Q: The target is a BrnT family toxin from an unclassified Acidiphilium.

Target sequence: MIFEWNEAKRERVLTERGIDFLDLAASLFDGRAVITMPSRRGDEERFITIGLIEGRSFALVWVRRDEAIRLITARRARDGEERTYRTVHG

Starting nanobody: EVQLVESGGGLVQPGGSLRLSCAASGRTDNIESMGWYRQAPGKGRELVAGIKVLTGSTGYADSVKGRFTISRDNAKNTLYLQMNSLRPEDTAVYYCAFLRVSISATSGRAYLYWGQGTLVTVSS

Folding the sequences together gives this model.
């Protein structure tokens, strides 16, 4: 699996939110139970993957690229996203 | 181009110890991080322990802090997980993972490699 990202954005998300979205992506795409939903952003179709890490829910925002997943940002999951996750995976 | 082979899994009694090894071969330059993950039957996979290559900084899941120690050989290419005071809830398939990166001033690219896993069974 191949990831790509903007390095300044990765540093900013880590500093401001305490989330390293490269580490998060490695965890969320490890075969664990997740949900992935489309997220419309102008002409670009983005995806949001929601999963649990030690009982806390996170959201990873990414875009398809040819051979890679481009990581855009990460945050804690919103209440609605967490509810959807729990409906699907209990 | 990175191949990972885990070993050291097995059957052990509660309170016992095991040491897992993960041998890496192939392109092992520019490794950002290495980690151990586990997946118990019927459950999702979880990060157990990780290590950042450049800083040596380690992190552990709360459920294993004080019992498990991640380390690597200074000659590199081998990752270890020392598991002490094992409990039945530690029963899982354990996977190692290496994250190889290429980082420029503006962008990064990473390759995530997984081993096939080694089974640890802790039963009384």
């Amino acid at each position: 699996m191949i990831f790509e990202w903007n390095e300044a954005k990765r540093e900013r998300v880590l500093t401001e939110r305490g989330i390293d979205f490269l580490d998060l992506a490695a965890s969320l795409f490890d075969g664990r139970a997740v949900i992935t939903m489309p997220s419309r952003r102008g002409d670009e179709e983005r995806f949001i993957t929601i999963g649990l890490i030690e009982g806390r829910s996170f959201a990873l925002v990414w875009v398809r690229r040819d051979e890679a997943i481009r990581l855009i940002t990460a945050r804690r999951a919103r209440d609605g996203e967490e509810r959807t996750y729990r409906t699907v995976h209990g | 181009e990175v191949q990972l082979v885990e070993s050291g899994g097995g059957l052990v009694q509660p309170g016992g110890s095991l040491r897992l090894s993960c041998a890496a071969s192939g392109r092992t330059d520019n490794i950002e991080s290495m980690g151990w993950y586990r997946q118990a039957p019927g459950k999702g996979r979880e990060l157990v322990a990780g290590i950042k290559v450049l800083t040596g900084s380690t992190g552990y899941a709360d459920s294993v802090k004080g019992r498990f120690t991640i380390s690597r050989d200074n000659a590199k290419n081998t990752l270890y997980l020392q598991m002490n005071s094992l409990r039945p809830e530690d029963t899982a398939v354990y996977y190692c993972a290496f994250l190889r990166v290429s980082i420029s001033a503006t962008s990064g690219r990473a390759y995530l490699y997984w081993g096939q896993g080694t089974l640890v069974t802790v039963s009384s």

A: All structures and binding effects here are computational predictions, not measurements.

Q: Numbering sequentially along each chain, give me a call on the binder mutations S to N at position 107 and R to A at 109: keep, cut or indifferent?

A: Cut; predicted binding worsens. Both sit in the CDR3 loop. N107 gains a hydrogen bond to the target's R70, but A109 gives up arginine's salt bridge to the target's E4 and its packing against I2. That loss may outweigh the gain.

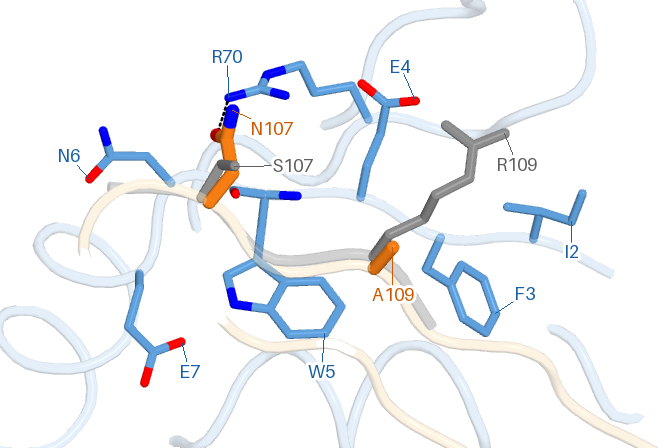
S107N and R109A near the target's I2, E4 and R70, with old side chains gray, new ones orange and target residues blue. Each close-up shows one of several predicted models, with close polar atoms joined by dashes; some don't hold up in repeat predictions, and the text doesn't count them.

Q: Is I to N at position 103, with A to W at 110, a stronger binder, a weaker one or no change?

A: Much weaker, by prediction, with no reliable bound structure. In CDR3, I103 lies against the target's W5 and E7, while A110 nestles among F3, W5 and L22 and makes a backbone hydrogen bond to F3. Tryptophan probably cannot fit there, though either mutation could contribute.

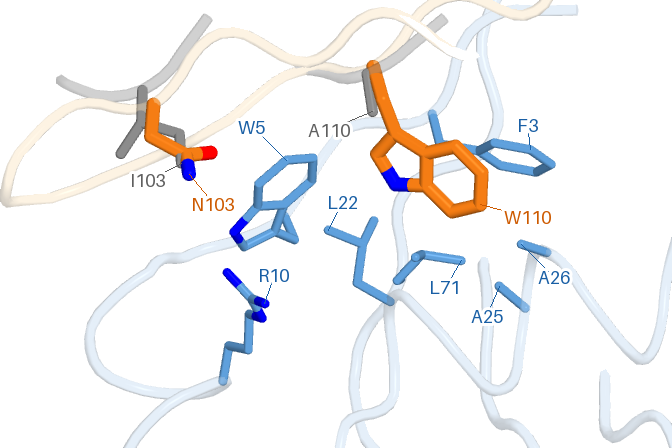
I103N and A110W near the target's F3, W5 and L22.

Q: With L to V at position 99 and Y to G at 111, is the complex more or less stable?

A: About equally stable in the model. These smaller CDR3 residues give up most of L99's contact with the target's F3 and L22, and Y111's with I2. Neither large side chain seems essential. The starting sequence remains the best design so far.

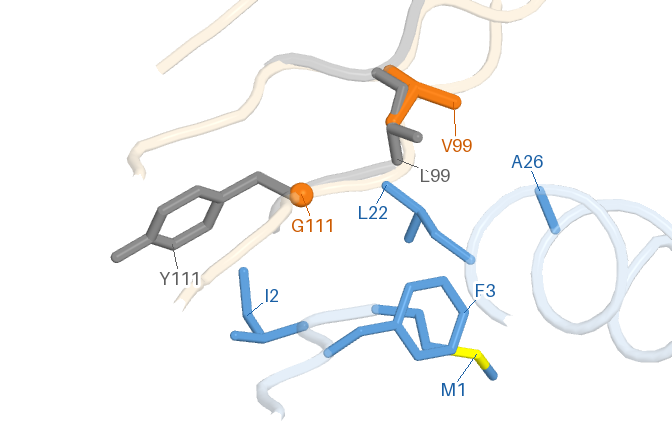
L99V and Y111G near the target's I2, F3 and L22.

Q: Does a mutant with S to W at position 33 and R to Q at 109 hold on as well as before?

A: No, it is predicted to hold on far less well, and its placement is uncertain. S33, in CDR1, only grazes the target's D23, so tryptophan may crowd that spot. Glutamine also lacks the charge to pair with the target's E4. The two effects cannot be separated.

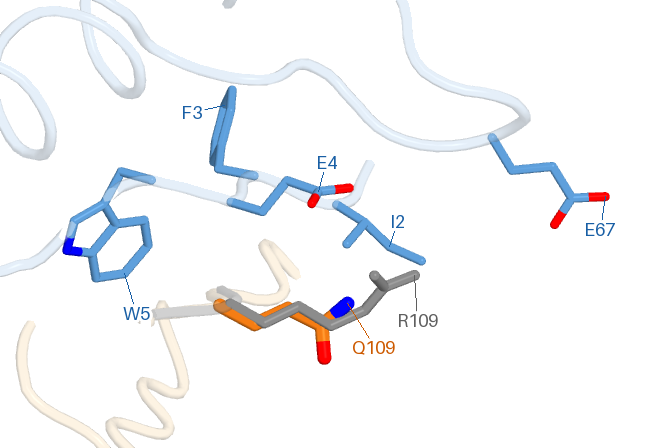
R109Q near the target's I2 and E4.

Q: Summarise the consequence of S to G at position 107 with L to F at 112.

A: Reduced predicted binding. F112, in CDR3, keeps leucine's backbone bond to the target's M1 and contact with A26, but loses F3. Position 107 touches little either way, yet neighbouring T106 loses its backbone bond to the target's E7. Glycine may loosen the loop, even though the binder's V101 now reaches W5.

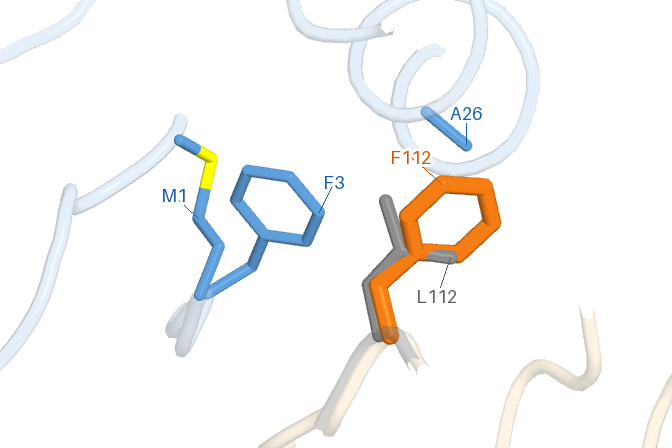
L112F near the target's M1, F3 and A26.

Q: Is the effect of R to Y at position 109 positive, negative or null?

A: Negative for predicted affinity. Tyrosine rests against the target's E4, but the salt bridge and the I2 contact are gone. A neutral ring appears to be a poor substitute for a long, positive side chain here.

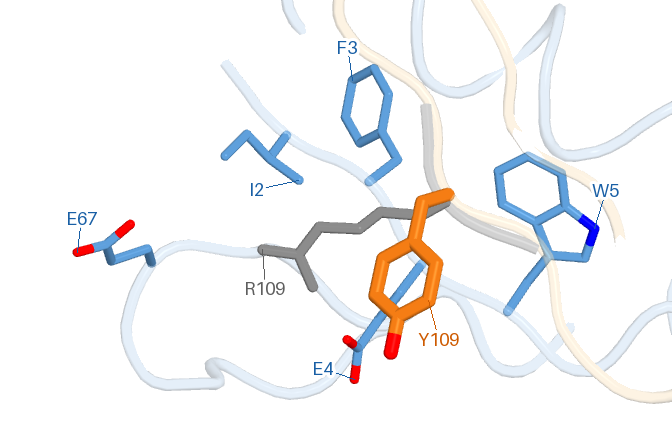
R109Y near the target's I2 and E4.

Q: Keep or cut I to Y at position 103 with R to N at 109?

A: Cut; predicted binding worsens sharply, and no dependable arrangement emerges. Asparagine lacks arginine's reach and charge toward the target's I2 and E4, while tyrosine may sit badly where isoleucine meets W5 and E7.

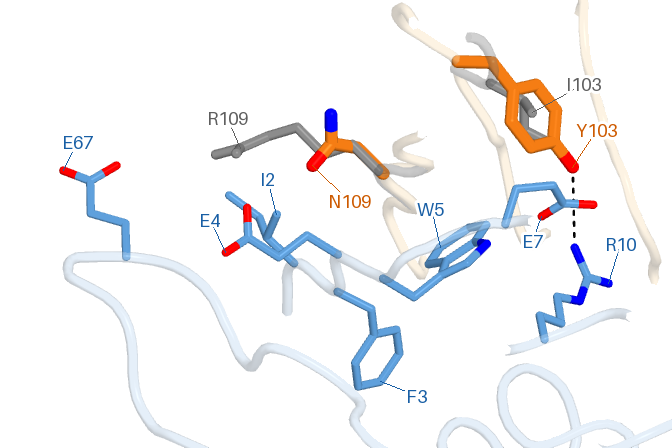
I103Y and R109N near the target's E4, W5 and E7.

Q: Where does S to Y at position 104, with Y to E at 111, fall: stronger, weaker or unchanged?

A: A stronger binder, by prediction, and now the best design so far. The contacts explain little. Y104, in CDR3, has no lasting contact where serine brushed the target's E7, and E111 only skims M1 and I2. The binder's V101 does settle against the target's W5, so the loop may be seated differently.

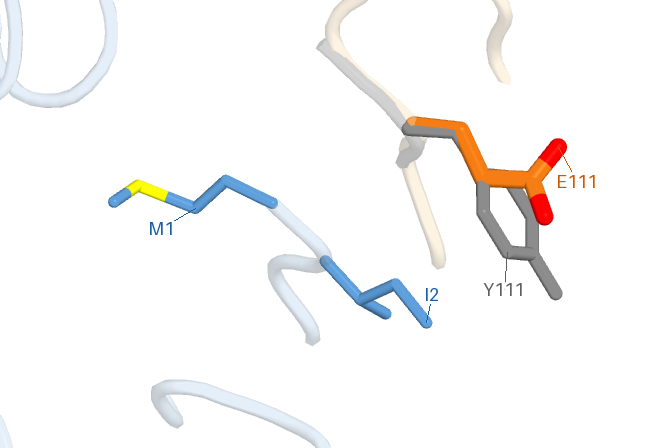
Y111E near the target's M1 and I2.

Q: On that design, would K to R at position 52 and R to Y at 109 make the complex more or less stable?

A: Less stable, as computed. In CDR2, R52 keeps lysine's salt bridge to the target's D23 and sheds an unfavourable approach to R10. Y109 again trades the target's I2 for E4. R109 has no E4 salt bridge in this background, so its packing may matter too.

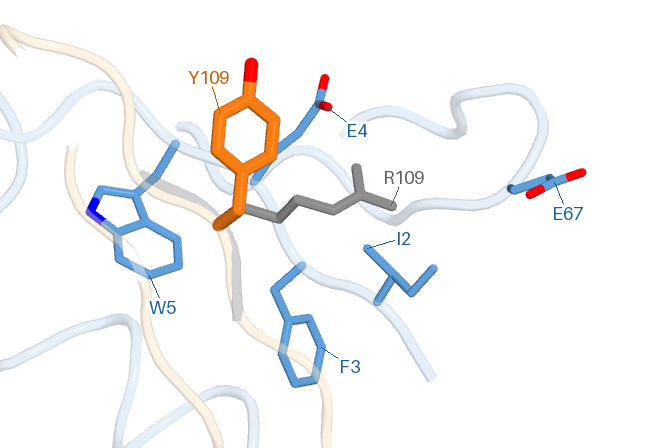
R109Y beside the target's I2, E4 and W5.

Q: With I to V at position 103 and G to L at 108, does the binder hold on as well?

A: No, far less well in the prediction. V103 falls short of the target's E7. L108, in CDR3, keeps glycine's backbone bond to the target's W5 and adds contact with W5 and E7. However, the binder's T106 loses its bond to E7, and A110 its packing against F3 and L22. The added bulk may lever the loop away.

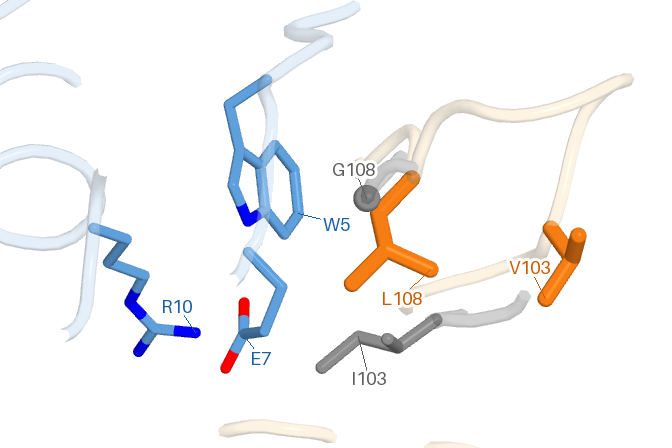
I103V and G108L near the target's W5 and E7.

Q: What is the consequence of E to Y at position 32 with R to Y at 109?

A: Essentially unaltered predicted binding, so neither is carried forward. In CDR1, E32 pairs with the target's R10 but sits near the like charges of D20 and D23. Y32 instead hydrogen-bonds to R10 and D23. That relief may offset the cost of Y109, which again leaves the target's I2 for E4.

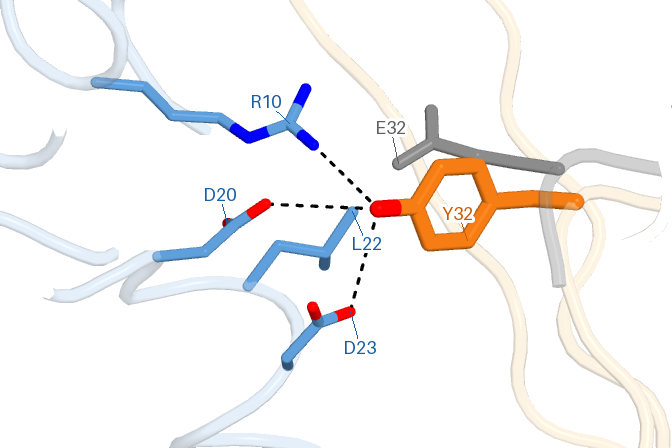
E32Y near the target's R10, D20 and D23.

Q: Is E to T at position 111 positive, negative or null?

A: Null for predicted affinity, so E111 stays. Both residues just graze the target's M1 and I2, although the binder's L112 slips off F3. Negative charge seems unnecessary at 111.

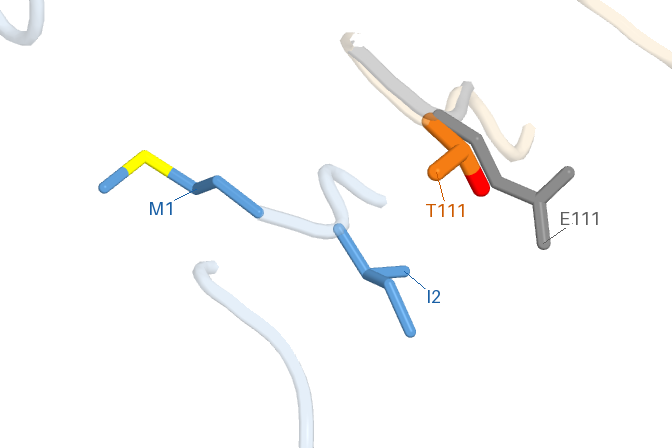
E111T near the target's M1 and I2.

Q: What is your call on V to G at position 101 with R to K at 109?

A: Cut; modelled binding worsens. Lysine preserves the charge and the contact with the target's I2. Glycine removes V101's hydrophobic contact with the target's W5, and the binder's A110 loses its packing against F3 and L22. The missing valine is a plausible cause, though it is not isolated.

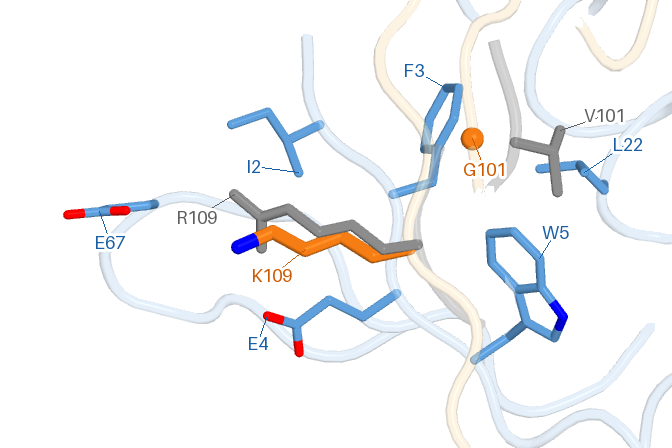
V101G and R109K near the target's I2, W5 and L22.

Q: Sort A to V at position 110: stronger, weaker or no change?

A: Much weaker, as predicted, with no trustworthy placement on the target. Alanine's methyl group fits among the target's F3, W5 and L22. Even valine seems too large, perhaps preventing the close approach needed for the backbone bond to F3.

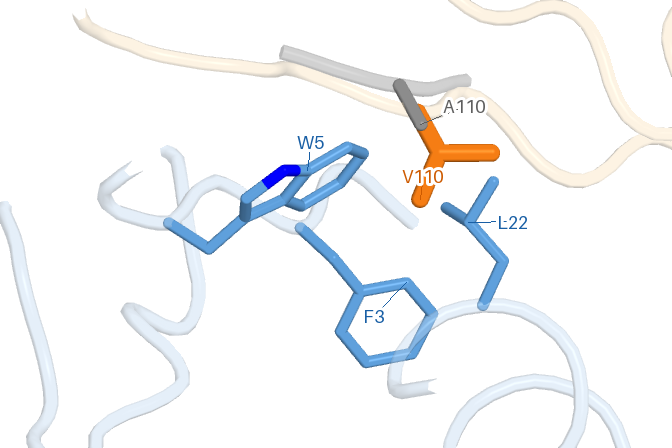
A110V near the target's F3, W5 and L22.

Q: Would G to E at position 108 and L to Y at 112 raise or lower the complex's stability?

A: The prediction is far lower stability, with no clear bound arrangement. G108 and L112 make backbone bonds to the target's W5 and M1, respectively. Glutamate would bring bulk and negative charge near the target's E7, but this pair alone cannot show which mutation is responsible.

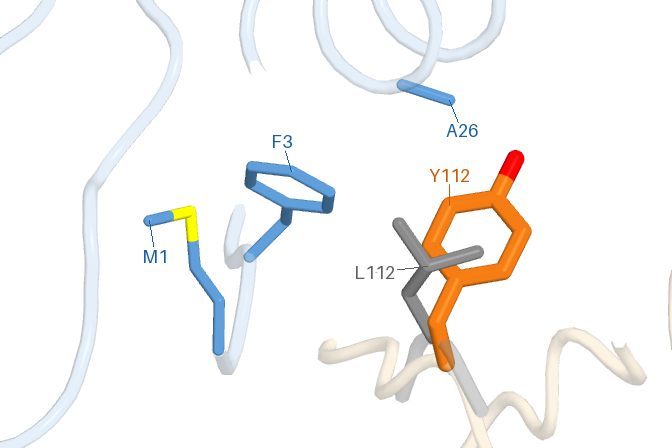
L112Y near the target's M1, F3 and A26.

Q: Does the mutant with G to V at position 108 still hold on as well?

A: No, its predicted hold is far weaker, and its position is unresolved. Glycine lets the backbone lie close to the target's W5 and adopt angles that branched valine resists. Either property could explain the loss.

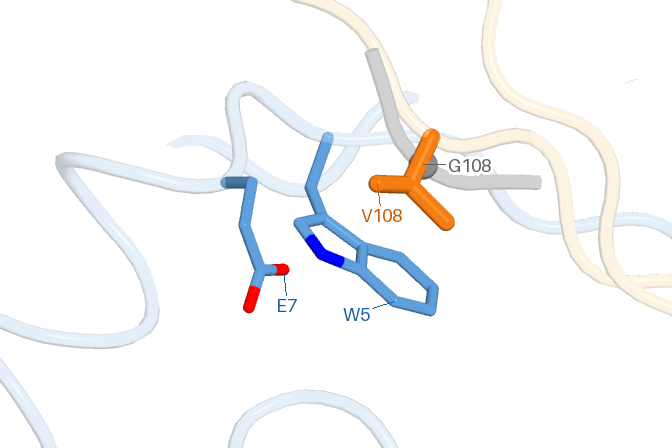
G108V near the target's W5 and E7.

Q: Summarise L to A at position 99 with G to A at 108.

A: Reduced binding in the model. A99 no longer reaches the target's L22. A108 keeps the backbone bond and touches the target's W5, but the binder's A110 loses its packing against F3. Even a methyl at 108 may disturb the fit, though the shorter residue at 99 could also be responsible.

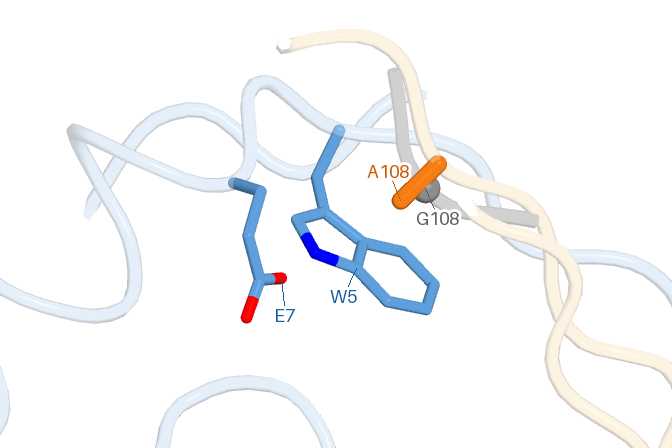
G108A beside the target's W5 and E7.

Q: Is L to Y at position 112, on its own, positive, negative or null?

A: Positive for predicted affinity, making this the best design so far. Y112 keeps contact with the target's F3 but loses A26 and the M1 backbone bond. The binder seems to shift: framework L47 replaces R45 against the target's D30 and adds a backbone bond there, while E32 loses its salt bridge to R10.

The earlier mutant with F112 fared worse, albeit alongside another mutation, so an aromatic ring alone may not be enough. This result also points to G108E as the problem in its pairing with Y112.

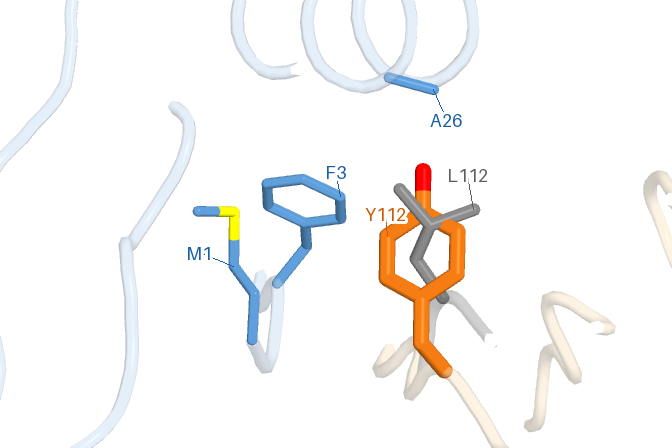
L112Y beside the target's M1, F3 and A26.

Q: Keep or cut E to Y at position 32 with A to G at 105?

A: Keep; predicted binding improves. E32 now touches the target's L22 and sits near acidic D20 and D23 with no compensating salt bridge. Y32 removes that repulsion, lies against L22 and D23, and hydrogen-bonds to D23. Position 105, in CDR3, makes no lasting contact either way. Tyrosine offers the clearer explanation, but glycine could help through loop shape.

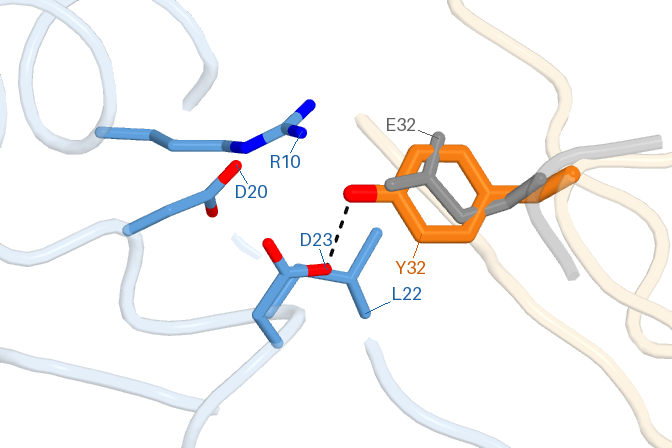
E32Y near the target's D20, L22 and D23.

Q: Which design is best overall?

A: That one, carrying E32Y, S104Y, A105G, Y111E and L112Y. It is predicted to bind far better than the starting nanobody, with a confidently modelled interface.

Final sequence: EVQLVESGGGLVQPGGSLRLSCAASGRTDNIYSMGWYRQAPGKGRELVAGIKVLTGSTGYADSVKGRFTISRDNAKNTLYLQMNSLRPEDTAVYYCAFLRVSIYGTSGRAEYYWGQGTLVTVSS

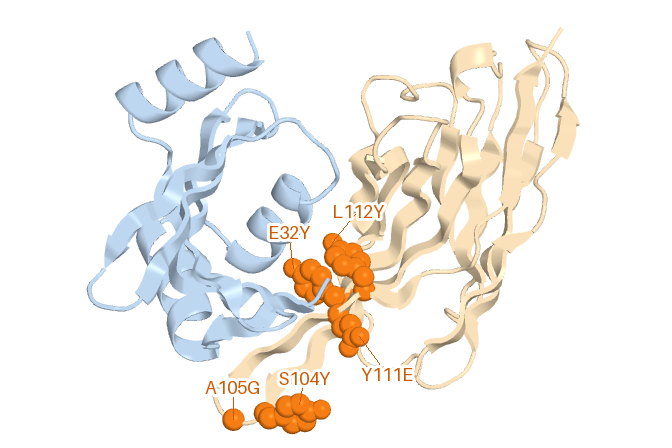
The final complex, with the target pale blue, the binder pale orange and side chains that differ from the start as orange spheres.

Q: What does this target want from a binder?

A: The predictions favor a CDR3 running closely along the target's N-terminal stretch. In the final design, binder positions 106, 108, 110 and 112 make backbone bonds to the target's E7, W5, F3 and M1, respectively. That fit favors glycine at 108 and alanine at 110.

Around this core, they favor valine at 101 against the target's W5, isoleucine at 103 against E7, arginine at 109 along I2, and tyrosine at 112 against F3, though 101 and 103 are never changed alone. Position 111 is tolerant. Outside CDR3, the favored design meets the target's D23 with Y32 and K52, and D30 with L47.

The predictions argue against added bulk at 108 or 110, replacing R109 with a neutral residue, and leaving an unpaired negative charge beside the target's D20 and D23.